# Nanobody variants against a DUF4376 domain-containing protein

The starting design was a 124-residue nanobody modelled against a largely helical surface of a DUF4376 domain-containing protein from Alphaproteobacteria.

Target sequence: MSIITIRPKTPTGADVNAERDRRLHMQPFTVAGYNATIVVEGDASDRQNLLALGTIAQGMIEAGSTDLMQYRDGANVVHALTPAQMHELWMKGAALISAVSRASWLLKDDPNGIPADFAEDSYWPA

Starting nanobody: QVQLQESGGGLVQAGGSLRLSCTTSGRTSGEIFVSWFRQAPGEEREFVGAIILSDGSTYYADSVKGRFTISRDNAKNTFYLQMNSLKTEDTAVYYCAAVVSFSDGDDEGISIYWGQGTQVTVSS

Predicted complex (target, then binder):
């Protein structure tokens, strides 16, 4: 009778990055005065689009614009948002990215190496 | 690096039209959006409008909505601001700005490039 011993792989920075990306993917947001959940896909392309819309929204707010802005979310729902709502969506998205990125840095920079259980919720923001 | 040059400014009578151009050199495929701003003497720089390059969506300040149109020449590195029904309060230096993403592998960056401006003067 042979015993099969399976050794878990030592976690790498790439493993932590994959978990970071998973925690940013398809995340639900709400914004004040808007009666629907916005599901943000959260990949690099979507983050660039949110940055553009959030930046333009700030200019529109400063110029007193009332034009609705359109954002297509990760579920392919098109949301018509005021400049204030679009700016809030961007700020909330940026806050999540910052918190999740910080958690990933702490794991990758652990002087004892990346914990084998790095994917447990206790290492990541709520 | 991206350099922007505005052109097409000048003197025009109220009610008239003018088309400004914003031509980029050294532009990469990383442009995210182009925006127009204006600044009258003694005033803060004011958002006029923007175009998002991925889908061509445009947005405008209320003060110019319906009178100004932003467009892109897909075959050239040129963006336009078509200004119709001009008013004396449209008198300003007009600037274009391009927001460009850059990637160097592990990091992403954003840079904003401004033109030098072109004077528009609307006389009554």

Numbering runs sequentially along each chain and follows no antibody scheme. The nanobody's Phe33 (CDR1), Phe47 (framework), and Ala50, Ile52 and Tyr59 (CDR2) gathered around target Ile56. CDR3 reached target Gln48 and Leu51, while framework Asp62 and Lys65 made polar contacts with target loop residues Ser65 and Asp67. All structures here, and every gain, loss or lack of change, were computed rather than measured.

## 1. Tyr59→Trp

In CDR2, Tyr59 lay against target Leu53, Ile56, Met60 and Met69 and hydrogen-bonded to the backbone of target Gln70. With tryptophan, the variant ranked far worse than the start. It could not be placed reliably on the target, perhaps because the double ring was too large.

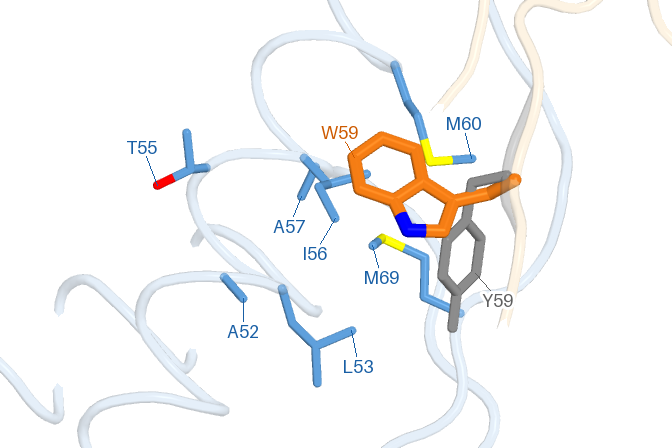
Tyr59→Trp laid onto the earlier pose near target Ile56, Met60 and Met69, with the old side chain gray, the new one orange and target residues blue. In every panel, a dashed line is a polar contact in that particular model; a bond that most other predictions lack is treated as absent in the text.

## 2. Tyr59→Val

Valine replaced the same tyrosine beside target Met60 and Met69. Computed binding went down sharply, and no dependable pose emerged. Valine is hydrophobic but was probably too short to cover the surface under the ring.

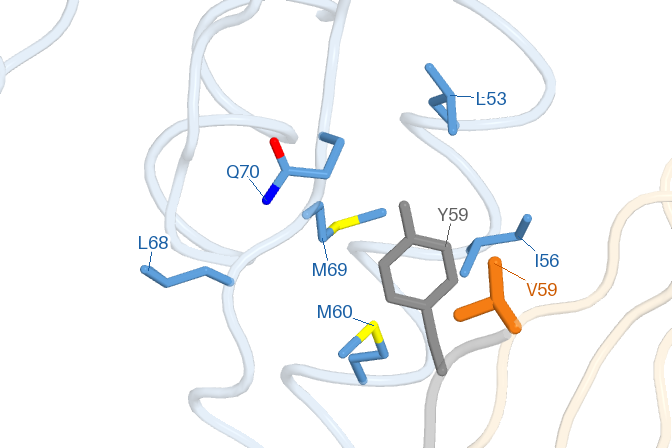
Tyr59→Val with target Leu53, Ile56, Met60 and Met69.

## 3. Ile52→Pro

Ile52 of CDR2 touched target Leu53 and Ile56. Proline was computed to be strongly unfavorable and left the binding mode uncertain. It may have both removed hydrophobic contact and distorted the CDR2 backbone.

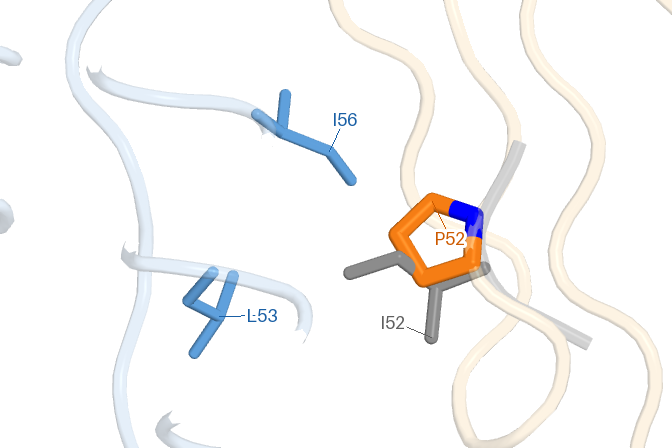
Ile52→Pro laid onto the earlier pose beside target Leu53 and Ile56.

## 4. Ala50→Gly

Ala50, also in CDR2, rested on target Ile56. The glycine variant was a far poorer predicted binder, with no trustworthy placement. Losing the methyl group may have opened a gap or loosened the backbone.

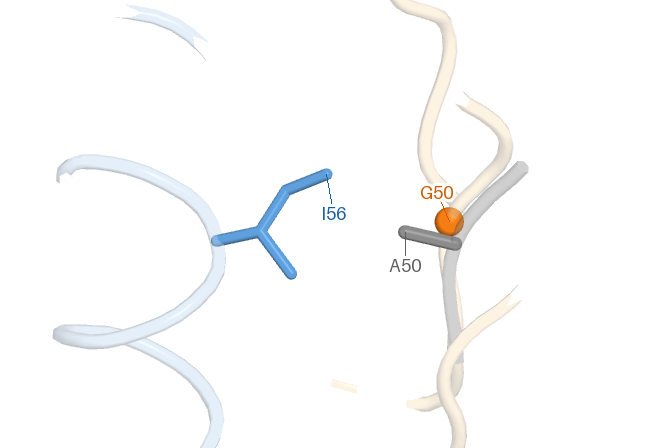
Ala50→Gly next to target Ile56.

## 5. Phe33→Val

Phe33 in CDR1 contacted target Ala52, Thr55 and Ile56. The valine variant ranked better and replaced the start as the best design so far. Val33 kept target Ala52 and Ile56 but gave up Thr55, and the binder's neighboring Ile32 now reached target Leu51. A compact side chain probably let CDR1 settle more comfortably against the helix.

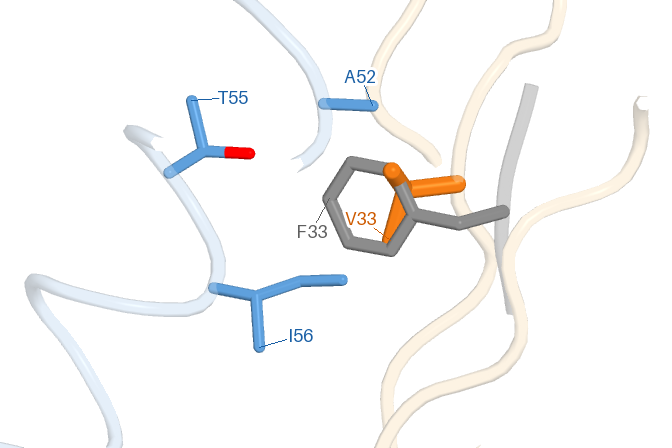
Phe33→Val with target Ala52, Thr55 and Ile56.

## 6. Val33→Lys

The new Val33 sat on target Ala52 and Ile56. Lysine sent computed binding steeply down, and the model found no convincing complex. A long, charged side chain was probably costly to bury against these nonpolar residues.

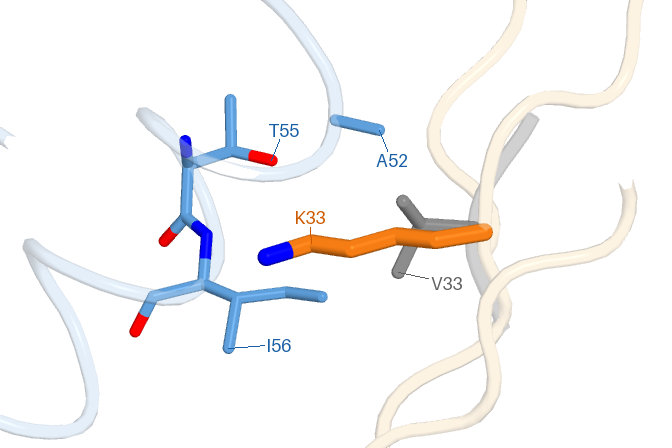
Val33→Lys laid onto the earlier pose by target Ala52, Thr55 and Ile56.

## 7. Ser101→Phe

Ser101 in CDR3 formed a hydrogen bond with target Gln48. The variant ranked about level with the best design so far and was not kept. Phe101 leaned on target Gln48 and Leu51, so added nonpolar contact may have roughly offset the lost bond.

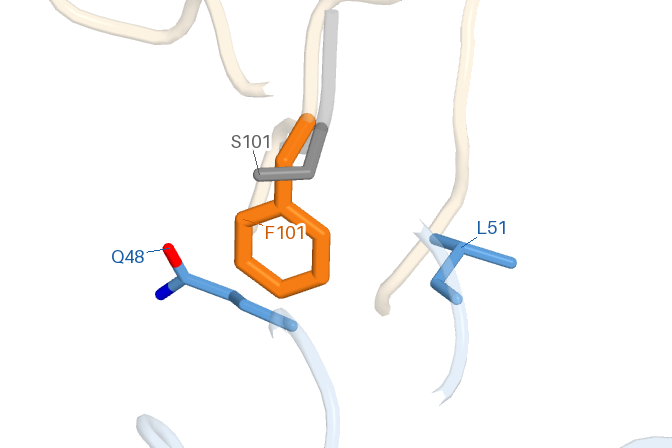
Ser101→Phe with target Gln48 and Leu51.

## 8. Ile52→Gly

This substitution removed the CDR2 side chain that met target Leu53 and Ile56. It was computed to be unfavorable. Gly52 only grazed target Ile56, suggesting that isoleucine's hydrophobic bulk mattered here.

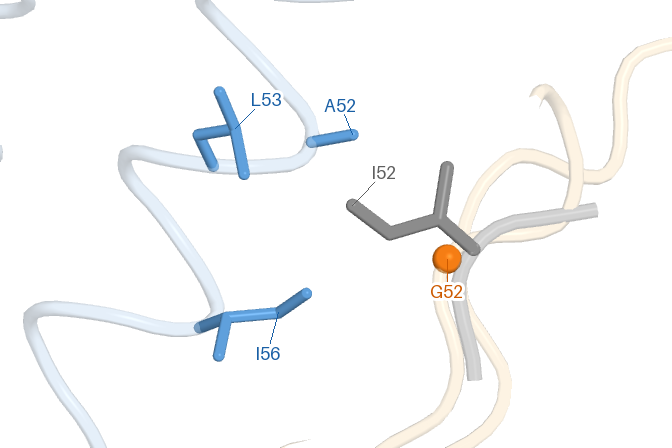
Ile52→Gly near target Ala52, Leu53 and Ile56.

## 9. Ala50→Pro

Proline took the place of the CDR2 alanine facing target Ile56. The variant ranked far worse and had no reliable pose. Since glycine also fared badly, this position may need both alanine's size and its ordinary backbone geometry.

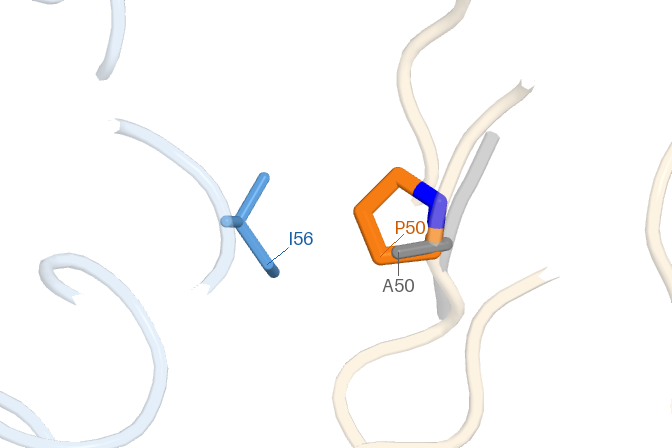
Ala50→Pro laid onto the earlier pose at target Ile56.

## 10. Ile110→Phe

Ile110 in CDR3 touched target Leu51. With phenylalanine, computed binding went up, and Phe110 joined Val33 in the best design so far. The ring retained target Leu51 and extended to Thr55 and Trp90, apparently covering surface beyond isoleucine's reach.

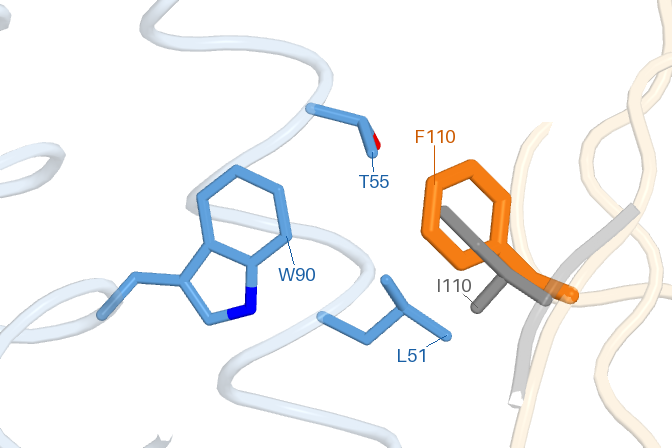
Ile110→Phe with target Leu51, Thr55 and Trp90.

## 11. Val33→Phe

Val33, on target Ala52 and Ile56, reverted to the starting residue, now alongside the binder's Phe110. The result was a poorer predicted binder. Phe33 regained target Thr55, but binder Ile32 shifted from target Leu51 and Ala52 to Gln48, and binder Asp106 lost a salt bridge to target Arg20. The ring's extra contact seemed to come at the expense of the fit elsewhere.

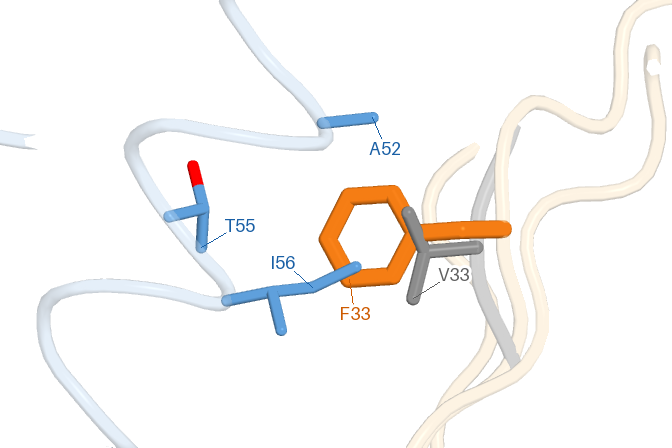
Val33→Phe with target Ala52, Thr55 and Ile56.

## 12. Phe110→Leu

Phe110 spanned target Leu51, Thr55 and Trp90. By the model, the leucine variant was much less likely to bind. Leu110 reached only target Leu51, as isoleucine had, which suggests that the ring's size and shape mattered beyond hydrophobicity alone.

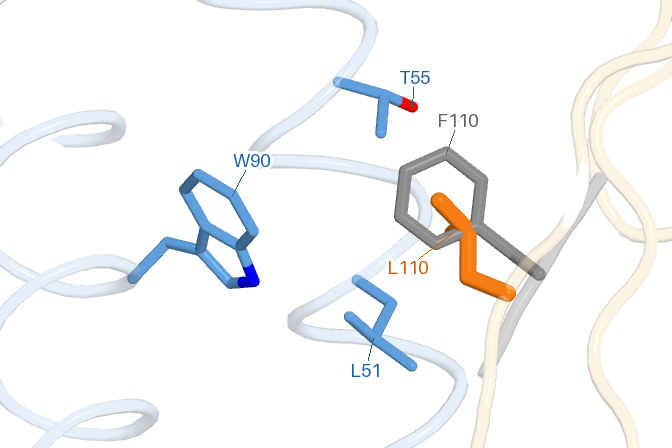
Phe110→Leu beside target Leu51, Thr55 and Trp90.

## 13. Tyr59→Asp + Glu108→Tyr

Tyr59 covered the nonpolar patch around target Met60, while Glu108 in CDR3 formed a salt bridge with target Arg47. Together the substitutions were computed to be highly unfavorable, and the pose was unresolved. Burying a charge, losing the salt bridge, or both could have been responsible.

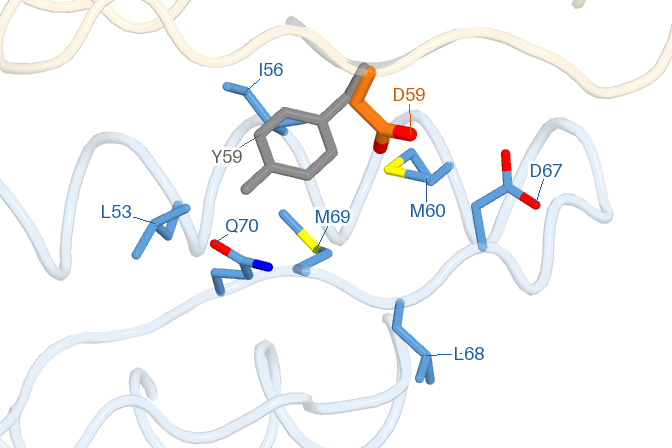
Tyr59→Asp laid onto the earlier pose near target Ile56, Met60 and Met69.

## 14. Val33→Trp

Tryptophan replaced the CDR1 valine lying against target Ala52 and Ile56. This variant ranked far worse, without a credible placement. Crowding is a likely cause, in line with the preference for valine over phenylalanine.

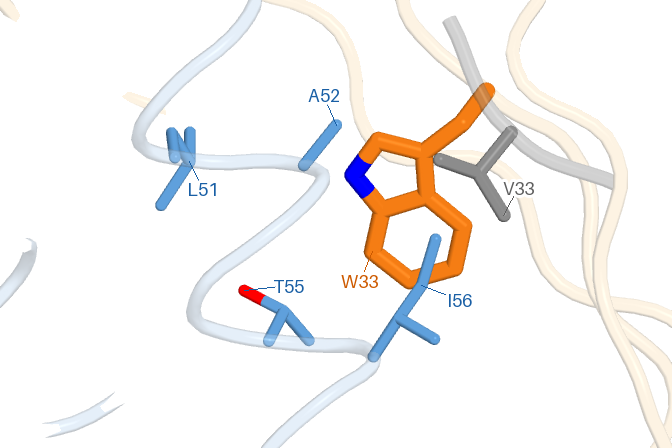
Val33→Trp with target Leu51, Ala52, Thr55 and Ile56.

## 15. Ser101→Phe + Ser103→Asp

In CDR3, Ser101 hydrogen-bonded to target Gln48, and Ser103 had no consistent partner on the target. Computed binding was essentially unchanged, so the pair was not carried forward.

Phe101 met target Gln48 and Leu51, and Asp103 brushed target Arg47. Binder Val99 gained contact with target Leu51, and binder Gly105 and Asp107 hydrogen-bonded to target Arg20 and Trp105, respectively. However, binder Asp106 lost its salt bridge to target Arg20, and binder Phe110 left target Thr55. These gains and losses may have cancelled.

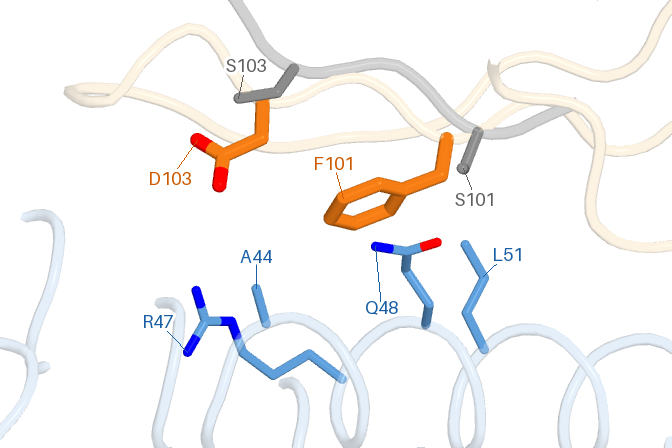
Ser101→Phe + Ser103→Asp with target Arg47, Gln48 and Leu51.

## 16. Tyr59→Phe + Ser101→Phe

Both old residues made hydrogen bonds, Tyr59 to the backbone of target Gln70 and Ser101 to target Gln48. The double variant was a better predicted binder and became the best design so far.

Phe59 stayed on target Ile56, Met60 and Met69, without the Leu53 contact or the hydrogen bond, and Phe101 lay against target Gln48 and Leu51. Binder Val99 reached target Leu51, and the backbones of binder Gly105 and Asp106 hydrogen-bonded to target Arg20 and Trp105, respectively. The salt bridge to target Arg20 and the contact with target Thr55 were again lost, and binder Lys65 sat less snugly against target Asp67.

Phe101 had been neutral in other settings, which hints at a role for Phe59, whose ring suits a nonpolar patch. Phe59 was never tried alone, though, so the gain belongs to the pair.

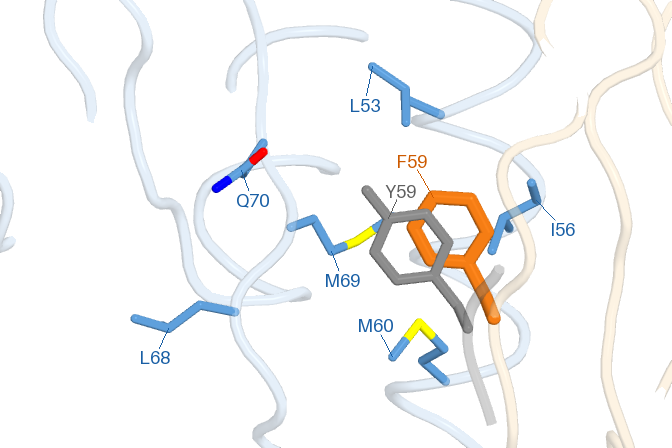
Tyr59→Phe with target Ile56, Met60, Met69 and Gln70.

## 17. Val33→Ser + Phe101→Ala

Val33 touched target Ala52 and Ile56, and Phe101 touched target Gln48 and Leu51. Computed binding went down when both were replaced. Ser33 only skimmed its partners, and Ala101 kept just target Gln48. The CDR3 backbone bonds to target Arg20 and Trp105 disappeared, although binder Lys65 regained close contact with target Asp67. Reduced nonpolar contact probably contributed, but neither substitution can be singled out.

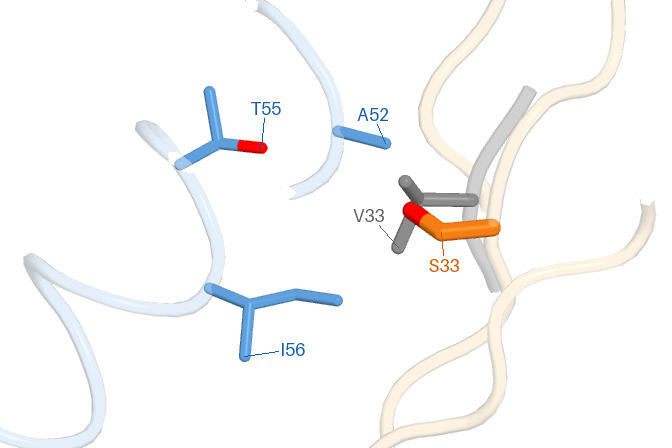
Val33→Ser with target Ala52, Thr55 and Ile56.

## The final design and what the target wants

The best design overall was variant 16, carrying Phe33→Val + Tyr59→Phe + Ser101→Phe + Ile110→Phe. It ranked far better than the start, and its interface was predicted with confidence.

Final nanobody: QVQLQESGGGLVQAGGSLRLSCTTSGRTSGEIVVSWFRQAPGEEREFVGAIILSDGSTFYADSVKGRFTISRDNAKNTFYLQMNSLKTEDTAVYYCAAVVFFSDGDDEGFSIYWGQGTQVTVSS

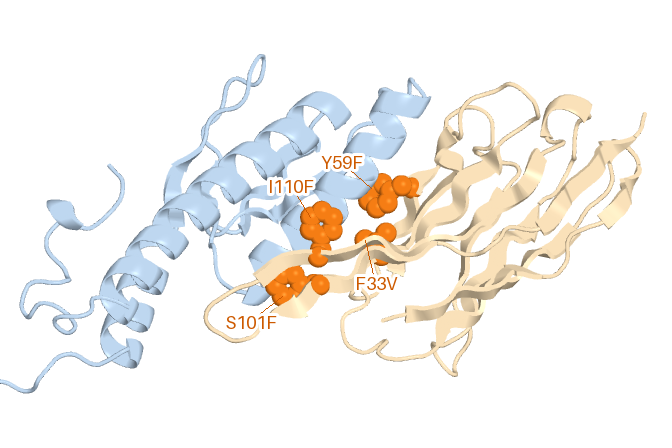
The whole final complex, with the target pale blue, the binder pale orange and the side chains that differ from the start as orange spheres.

The predictions favor a closely fitted hydrophobic face against the target helix from Leu51 to Met60, centered on Ile56. On the binder, that means a compact valine at 33, alanine at 50, isoleucine at 52, a single aromatic ring at 59, and a phenylalanine at 110 that reaches target Trp90. Phenylalanine at 101 was tolerated, and was part of a gain only when paired with Phe59.

Around this core, the final model kept binder Phe47 on target Met60 and had salt bridges from binder Lys65, Asp106 and Glu108 to target Asp67, Lys108 and Arg47, respectively. None of these binder positions was varied alone.

The predictions argue against large or charged side chains at binder position 33, glycine or proline at 50 and 52, tryptophan or valine at 59, and leucine or isoleucine at 110. Aspartate at 59 and serine at 33 also look like poor choices, though each was seen only in a double variant.